The target was an ArsR-family transcriptional regulator from Methanomicrobia, or possibly one domain of it. Its site spanned parts of its helices and strands and the adjoining loops, and the binder was an antibody Fv.

Target sequence: MNSSLNDINYEKLEKLPPSAKLVFKTLEANGQMTQKDIIRETILPSRTVRYALNRLKEEKILLERFYFLDSRQSLYEIKRPMSNALAV

Starting design: VH: EVQLVESGAEVKKPGSSVKVSCKASGDTFRNYRFSWVRQAPGQGLEWMGGIKVISGTANYAQKFQGRVTITADESTSTAYMELSSLRSEDTAVYYCARNSKYETSSGRNSFSMGVWGQGTTVTVSS VL: QSALTQPASVSGSLGQSVTISCTGSSSLNIEYLAISWYQQHPGKAPNLMIYDSNRASGVSNRFSGSKSGNTASLTISGLQAEDEADYYCSSQLSFTEWVFGGGTKLTVL

The predicted pose of the binder on its target:
């Protein structure tokens, strides 16, 4: 019942293209990134990164927020478990 | 055990440049990001920029874009920060710090500055 | 104008507890960020104390970090004279960008 968020996300990733899997792993490793950060780190074309991000959004894997330093850009992050169940 | 040792104090004239070095001892240098943080007298900490050593990619705070250059030399395990077109407002202590990945009990990673140099005082006066 | 806002100063008596706050600006939601805390004594480099809710190696259990909504808190219990210092919160704004709060001067009475 209480599968880790990573297990749930990996199940969703199974049917997604390799570009979406790479973007997911990049965000998982690096934390919050703009689209420009993702393009630079993955060396994927910008159109490919936008497509990958859209696929991940459709699966509800991403948090998307305005970037504080430039609100015209979004910051992307992999959704975390709702609770910090073992925090203390 | 990692130590960061910075170069000695500098006295500079307005309009000149300063280059501060930060030599890391101990662990593998290339696996980390190094940040530069300054502190003007009586003021708070101000992040200037950093470099991801393995890729050589540097990033700068907007305030310093165009005046700061951050580099790293793997062969000597040394990071450098060069600040050009110095003004009296650039008088400060300049720290280097190593960002490391810390796993938290909540599962979120923190890329915090766990190791700091002793600081380099730069005085800009005519 | 700062992404992270701290009170300029706080004070407490020996043996008491104090809490130092760190609040994200209206456009920065820190709920999903790991907030770190640094201690700085006069003339010394900053020292990492807390990353998120975890203590850095060698840090007394008198120091704890917590977060509720858009405010992170550093709590210091059993205040000692040596706790008198400046305290900074910090976080990443992105993969490549960091920020510090303005700092809080703790005075131990």
């Amino acid at each position: 019942m209480n599968s880790s968020l990573n297990d749930i996300n990996y199940e969703k990733l199974e049917k997604l293209p390799p570009s979406a899997k790479l973007v997911f792993k990049t965000l998982e490793a690096n934390g919050q990134m703009t689209q420009k950060d993702i393009i630079r780190e993955t060396i994927l074309p910008s159109r490919t990164v936008r497509y990958a991000l859209n696929r991940l959004k459709e699966e509800k894997i991403l948090l998307e927020r305005f970037y504080f330093l430039d609100s015209r850009q979004s910051l992307y992050e992999i959704k975390r478990p709702m609770s910090n169940a073992l925090a203390v | 055990e990692v130590q960061l040792v910075e170069s000695g104090a500098e006295v500079k004239k307005p309009g000149s440049s300063v280059k501060v070095s930060c030599k890391a001892s101990g662990d593998t240098f290339r696996n980390y990001r190094f940040s530069w943080v300054r502190q003007a007298p009586g003021q708070g900490l101000e992040w200037m920029g950093g470099i991801k050593v393995i890729s050589g990619t540097a990033n700068y705070a907007q305030k310093f874009q165009g005046r700061v250059t951050i580099t790293a030399d793997e062969s000597t395990s040394t990071a450098y920060m060069e600040l050009s077109s110095l003004r009296s407002e650039d008088t400060a202590v300049y720290y280097c710090a190593r960002n490391s990945k810390y796993e938290t009990s909540s599962g979120r990673n923190s890329f915090s500055m766990g190791v700091w140099g002793q600081g380099t005082t730069v005085t800009v006066s005519s | 104008q700062s992404a992270l806002t701290q009170p300029a100063s706080v004070s407490g008596s020996l043996g008491q507890s104090v809490t130092i706050s760190c609040t994200g600006s209206s456009s920065l939601n820190i709920e999903y960020l790991a907030i770190s805390w640094y201690q700085q004594h006069p003339g010394k480099a900053p020292n990492l104390m807390i990353y998120d809710s975890n203590r850095a190696s060698g840090v007394s259990n008198r120091f704890s970090g917590s977060k509720s909504g858009n405010t992170a808190s550093l709590t210091i219990s059993g205040l000692q004279a040596e706790d008198e210092a400046d305290y900074y919160c910090s976080s990443q704004l992105s993969f490549t960008e960091w920020v510090f709060g303005g700092g809080t001067k703790l005075t131990v009475l």

Every structure and binding effect described here came from computation, not experiment. Binder residues carry HC (heavy chain) or LC (light chain), unprefixed residues are the target's, and numbering runs sequentially along each chain.

In the starting model, LC CDR3 lay against N30, Q32, M33, D37 and E41 and against the hydrophobic loop of Y67, F68 and L69. HC CDR3 reached N30, E77 and R80, while HC K52 formed a salt bridge with E41. Each candidate was made from the working design, meaning the best one up to that point.

The first candidate was LC L28W + Q92Y + T96H. LC L28, in CDR1, had packed against F68, while in CDR3, LC Q92 had grazed Q32 and LC T96 had brushed D37 and R40. Binding under these replacements was predicted to be impaired, and they were dropped. No reliable pose emerged. All three enlarged a side chain, so crowding was plausible, but this candidate alone could not assign blame.

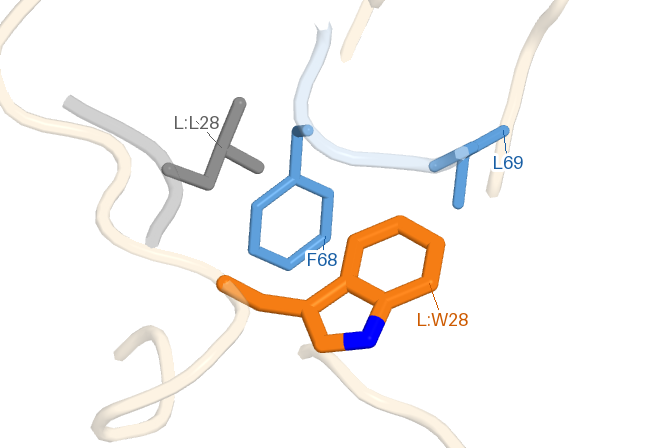
LC L28W is shown near F68 and L69, with the old side chain gray, the new one orange and target residues blue. In every panel, a dashed line is a polar contact in that particular model; only those that persist from model to model count as bonds in the text.

HC F111G removed a CDR3 ring that had rested on N30. The modelled interface afterwards was plausibly less stable, so the phenylalanine stayed. The variant could not be placed with confidence. Glycine leaves nothing to cover the asparagine and also loosens the backbone, either of which could have mattered.

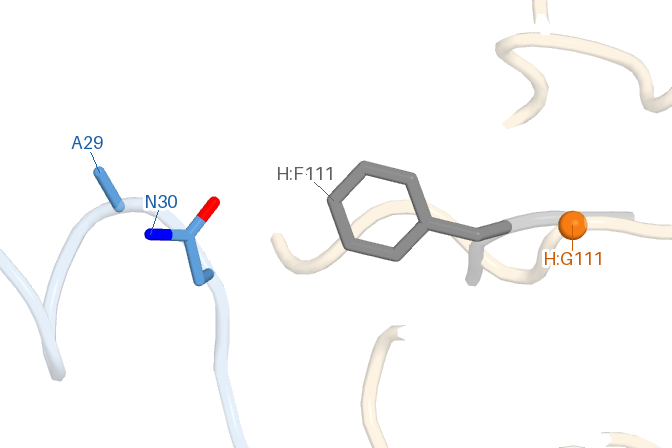
HC F111G is shown beside A29 and N30.

LC F95P changed a CDR3 residue that had packed against N30, M33, D37 and E41 and made a backbone-to-backbone hydrogen bond with Q32. The binder bearing it was expected to engage the target less tightly than the working design, and was set aside. Its pose was uncertain. Proline lacks both the broad aromatic face and the backbone NH of phenylalanine, so packing and main-chain pairing may both have suffered.

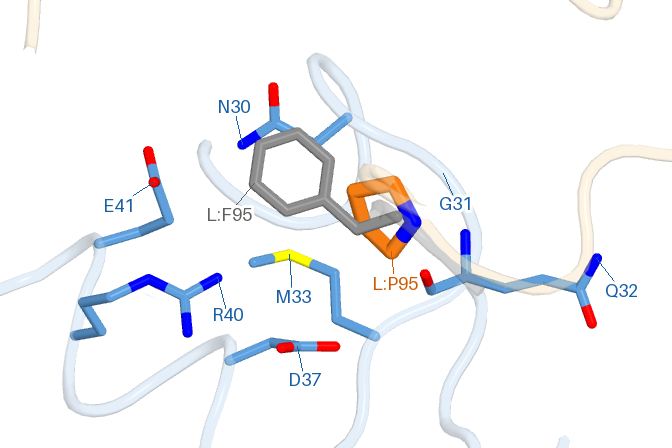
LC F95P is overlaid on the earlier pose, among N30, Q32, M33, D37 and E41.

LC F95A trimmed the same ring, with its contacts from N30 to E41, to a methyl group. This variant was computed to be a worse binder than the working design and was not kept. It gave no dependable pose. Alanine can still make ordinary backbone hydrogen bonds, which suggested that the ring itself was needed.

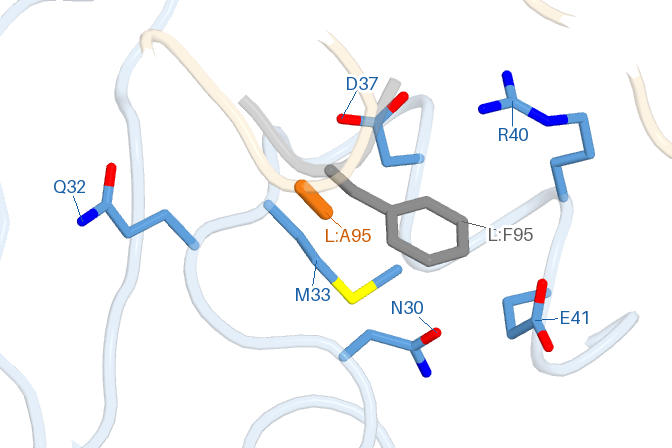
LC F95A is shown with N30, Q32, M33, D37 and E41.

LC T96H was then tried alone, replacing the threonine that had lightly touched D37 and R40. Set against the working design, it was a weaker predicted binder, and threonine remained. Its new contacts could not be established, though an imidazole may have been too bulky beside these charged helix residues. This replacement could thus have contributed to the first candidate's decline, without clearing the other two.

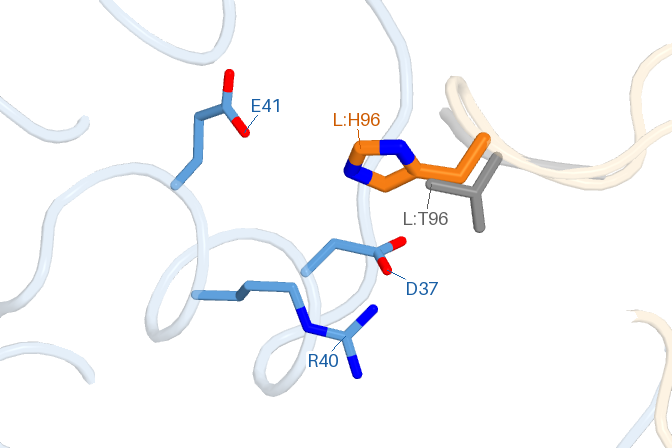
LC T96H is shown near D37, R40 and E41.

HC G107A added a methyl group in CDR3, where the glycine backbone had hydrogen-bonded to R80. Predicted binding was impaired, so the working design stood. No trustworthy placement was found. Glycine permits backbone angles that other residues resist, and the loop may have relied on that freedom.

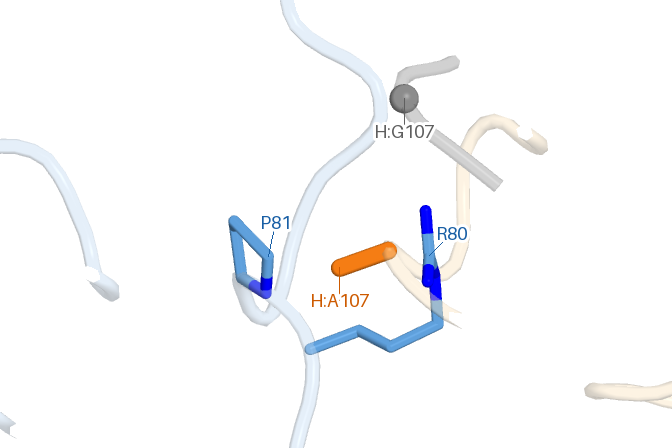
HC G107A is overlaid on the earlier pose, beside R80 and P81.

LC E97V replaced a CDR3 glutamate that had lain against L69. The computed interface after this change was plausibly more stable, and the candidate became the working design. Valine packed against the same leucine. The gain probably came from better-matched chemistry, since a nonpolar side chain can cover L69 without the cost of drawing a carboxylate away from water.

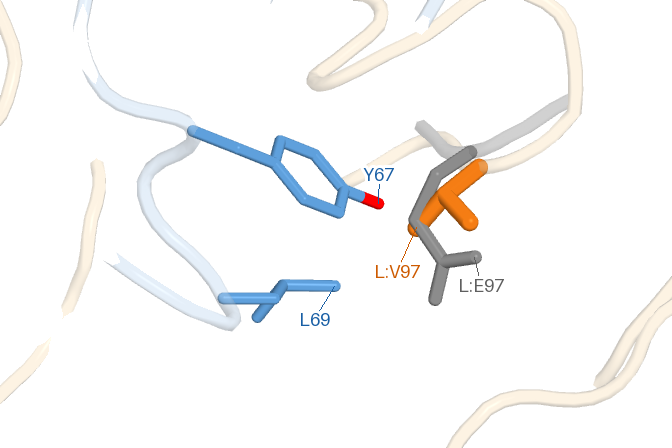
LC E97V is shown with Y67 and L69.

HC N109I exchanged a CDR3 asparagine that had hydrogen-bonded to the backbone of A29. The binder bearing it was predicted to engage the target more tightly than the working design, and the replacement was carried forward. Isoleucine packed against N30 and G31, and elsewhere HC K52 gained packing with E41. Because G31 has no side chain, it offers accessible backbone surface, and covering that may have been worth more than a hydrogen bond in competition with water.

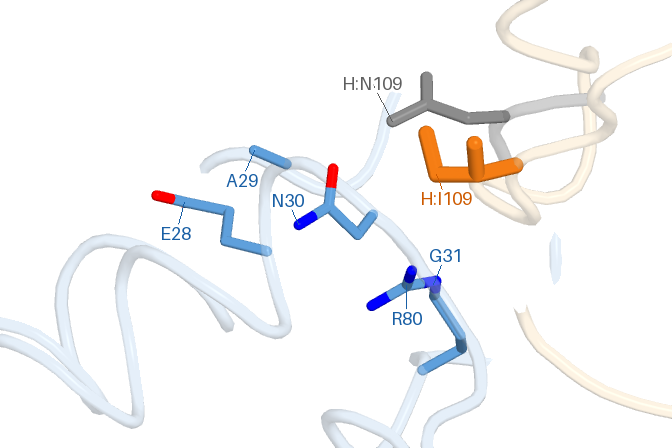
HC N109I is shown near A29, N30 and G31.

HC A58P + S112P + G114D altered one CDR2 position and two in CDR3, none in steady contact with the target. The variant was modelled as a better binder than the working design, and all three replacements were adopted. The new residues made no steady contact either, and LC S94 lost its hydrogen bond to Y67, so the contacts did not explain the gain. Prolines might have stiffened the loops in a useful shape, but no single replacement could be credited.

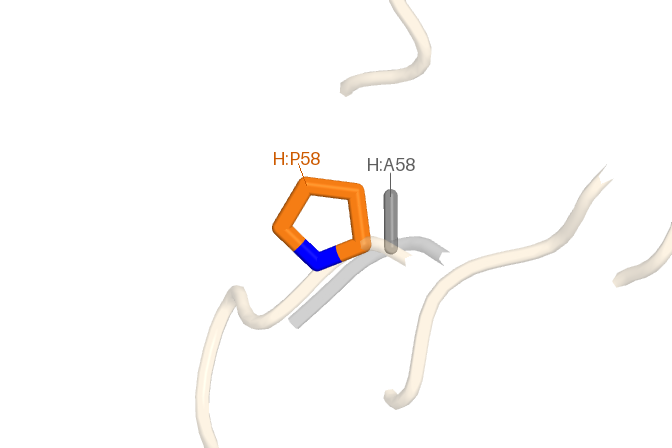
HC A58P is shown with no target residue close enough to draw.

Next came HC I109Y + HC F111L + LC L33F. HC I109 had covered N30 and G31, HC F111 had rested on N30, and LC L33, in CDR1, had just reached Q32 and L75. Set against the working design, this was a far weaker binder in the prediction and was discarded. The complex had no convincing arrangement. The new rings may have crowded the stretch from N30 to Q32, or the lost ring may have been missed; these effects could not be separated.

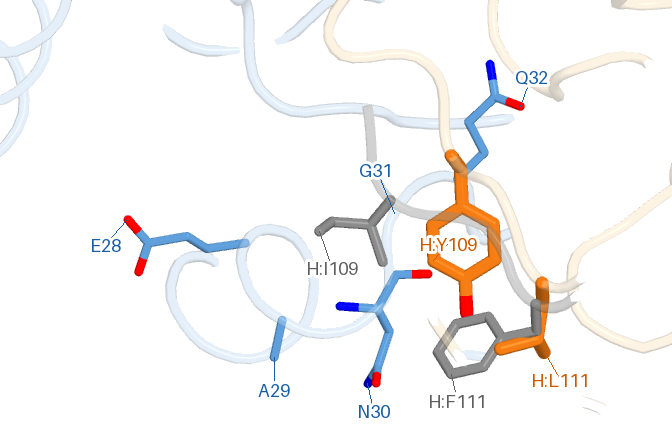
HC I109Y + F111L is overlaid on the earlier pose, along E28 to Q32.

LC Y32Q + L93Y + S94W changed CDR1 and CDR3 together. LC Y32 had leaned on R65 and hydrogen-bonded through its backbone to Q32, LC L93 had packed against F68 and L69, and LC S94 against Y67. Binding was computed to be severely impaired, and none was retained. With no reliable pose, lost packing on R65 and excess bulk against the hydrophobic loop both remained possible causes.

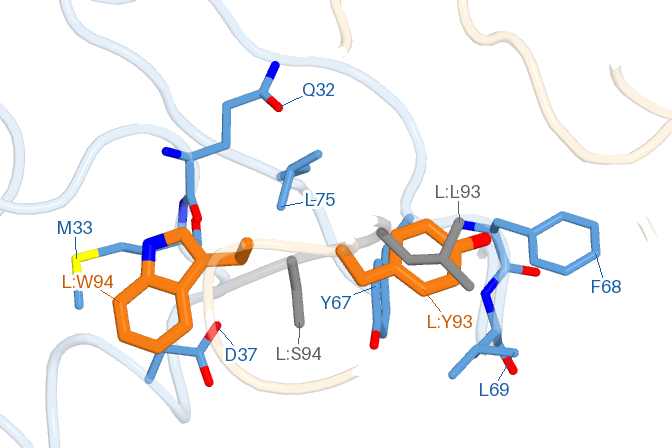
LC L93Y + S94W is overlaid on the earlier pose, near Y67, F68, L69 and L75.

HC S106I + LC L93I + LC F95R involved both CDR3 loops. The HC S106 backbone had hydrogen-bonded to R80, LC L93 had met F68 and L69, and LC F95 had held its place among N30, Q32, M33, D37 and E41. The predicted interface was far less stable, leaving the working design unchanged. The new contacts were unresolved. Losing the LC F95 ring was a likely contributor, given the earlier results there, although arginine was never tested alone.

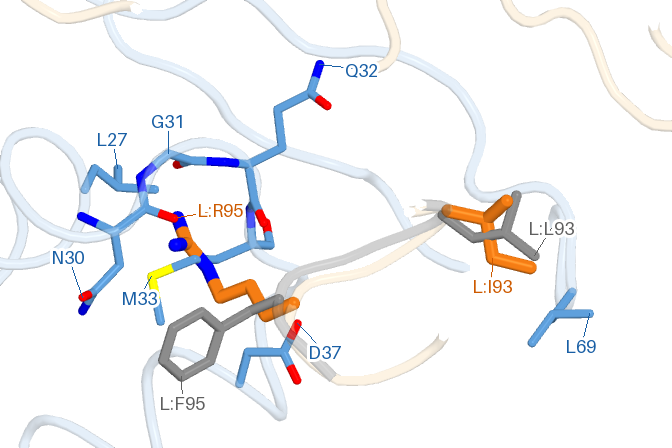
LC L93I + F95R is overlaid on the earlier pose, with N30, M33, D37 and L69.

LC S94V put a branched, nonpolar side chain in place of the serine lying against Y67. The binder bearing it was expected to engage the target far less tightly than the working design, so serine stayed. Valine touched M33 and L75 as well as Y67. HC K101 gained packing on A29, and the backbone hydrogen bond to R80 passed from HC S106 to HC G107, but HC K52 lost its packing on E41 and HC I109 its packing on N30. The extra bulk apparently shifted the wider interface, a reminder that added local contact need not mean a better fit.

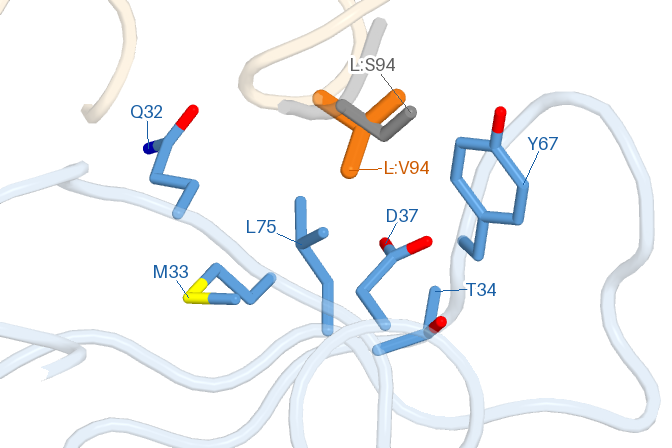
LC S94V is shown among M33, T34, Y67 and L75.

LC S94W, on its own, placed an indole where that serine had met Y67. The variant was predicted to be a much worse binder than the working design and was rejected. It could not be positioned reliably. Together with the valine result, this pointed to a space that admitted only a small side chain, and perhaps preferred a polar one.

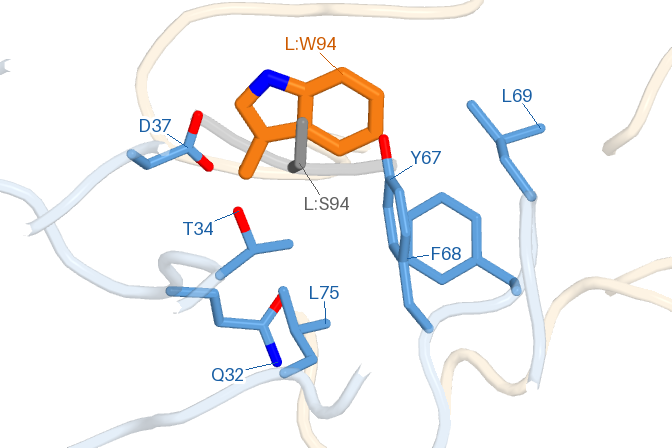
LC S94W is shown near Q32, T34, Y67 and L75.

HC F111H swapped the phenyl ring on N30 for a smaller, more polar ring. Set against the working design, it was an equivalent binder by computation, and phenylalanine was kept. Histidine still packed against N30. Considering the decline with glycine, a flat covering surface seemed to matter more here than strong hydrophobicity.

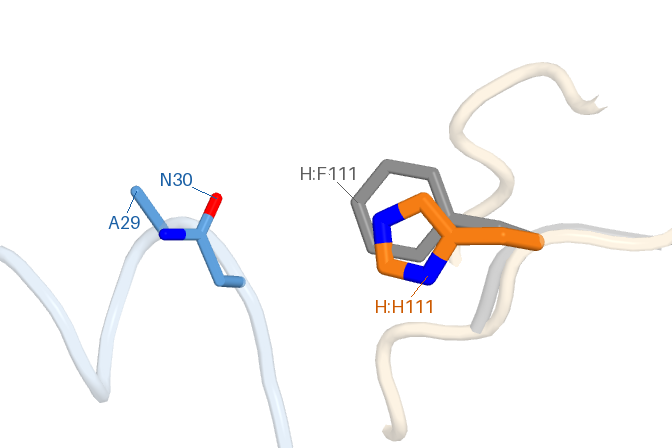
HC F111H is shown beside A29 and N30.

HC G107P replaced the CDR3 glycine, which by then only skimmed R80. Modelled binding was impaired, and the replacement was not adopted. Proline packed against Q32, the backbone hydrogen bond to R80 moved from HC S106 to HC S105, and HC R108 lost its salt bridge with E77. As with alanine, restricting the backbone probably disturbed the loop's preferred shape.

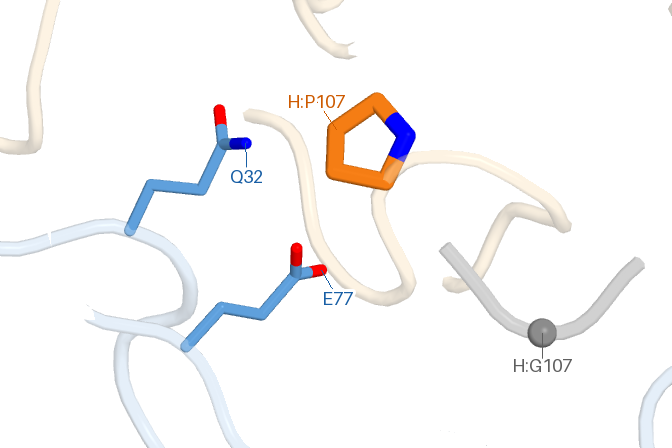
HC G107P is shown near Q32 and E77, with the earlier binder overlaid on the new pose.

The best design overall carried LC E97V together with HC A58P + N109I + S112P + G114D. It was predicted to bind far better than the starting design, and its interface was modelled with confidence.

Final design: VH: EVQLVESGAEVKKPGSSVKVSCKASGDTFRNYRFSWVRQAPGQGLEWMGGIKVISGTPNYAQKFQGRVTITADESTSTAYMELSSLRSEDTAVYYCARNSKYETSSGRISFPMDVWGQGTTVTVSS VL: QSALTQPASVSGSLGQSVTISCTGSSSLNIEYLAISWYQQHPGKAPNLMIYDSNRASGVSNRFSGSKSGNTASLTISGLQAEDEADYYCSSQLSFTVWVFGGGTKLTVL

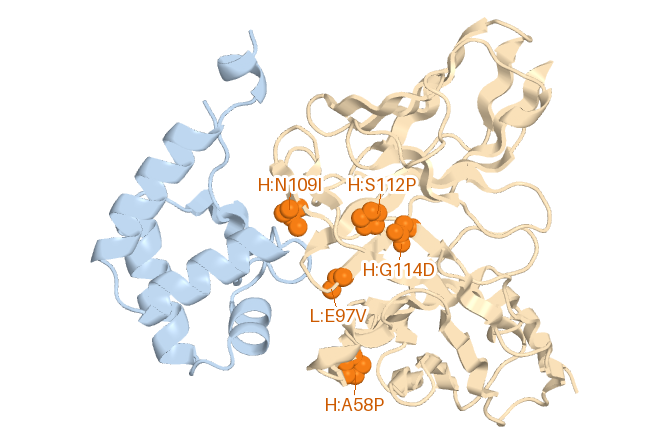
The whole final complex is shown with the target pale blue, the binder pale orange and side chains that differ from the start as orange spheres.

Taken together, the predictions favored an interface carried by both CDR3 loops. In the light chain, that meant an aromatic LC F95 over N30, M33, D37 and E41, a small LC S94 beside Y67, and a compact LC T96, which ended up hydrogen-bonded to D37. The F68 and L69 patch suited aliphatic partners, namely LC L28, LC L93 and LC V97, though only the last was tested in isolation. In the heavy chain, they favored nonpolar HC I109 against N30 and G31, a ring (phenylalanine or histidine) at HC position 111, and a flexible HC G107. Salt bridges from HC K52 to E41 and from HC R108 to E77 completed the modelled interface, but those residues were never varied, and HC A58P + S112P + G114D was supported only as a set. The predictions argued against removing the ring at LC F95 or HC F111, enlarging LC S94 or LC T96, constraining HC G107, and returning a glutamate to the position facing L69.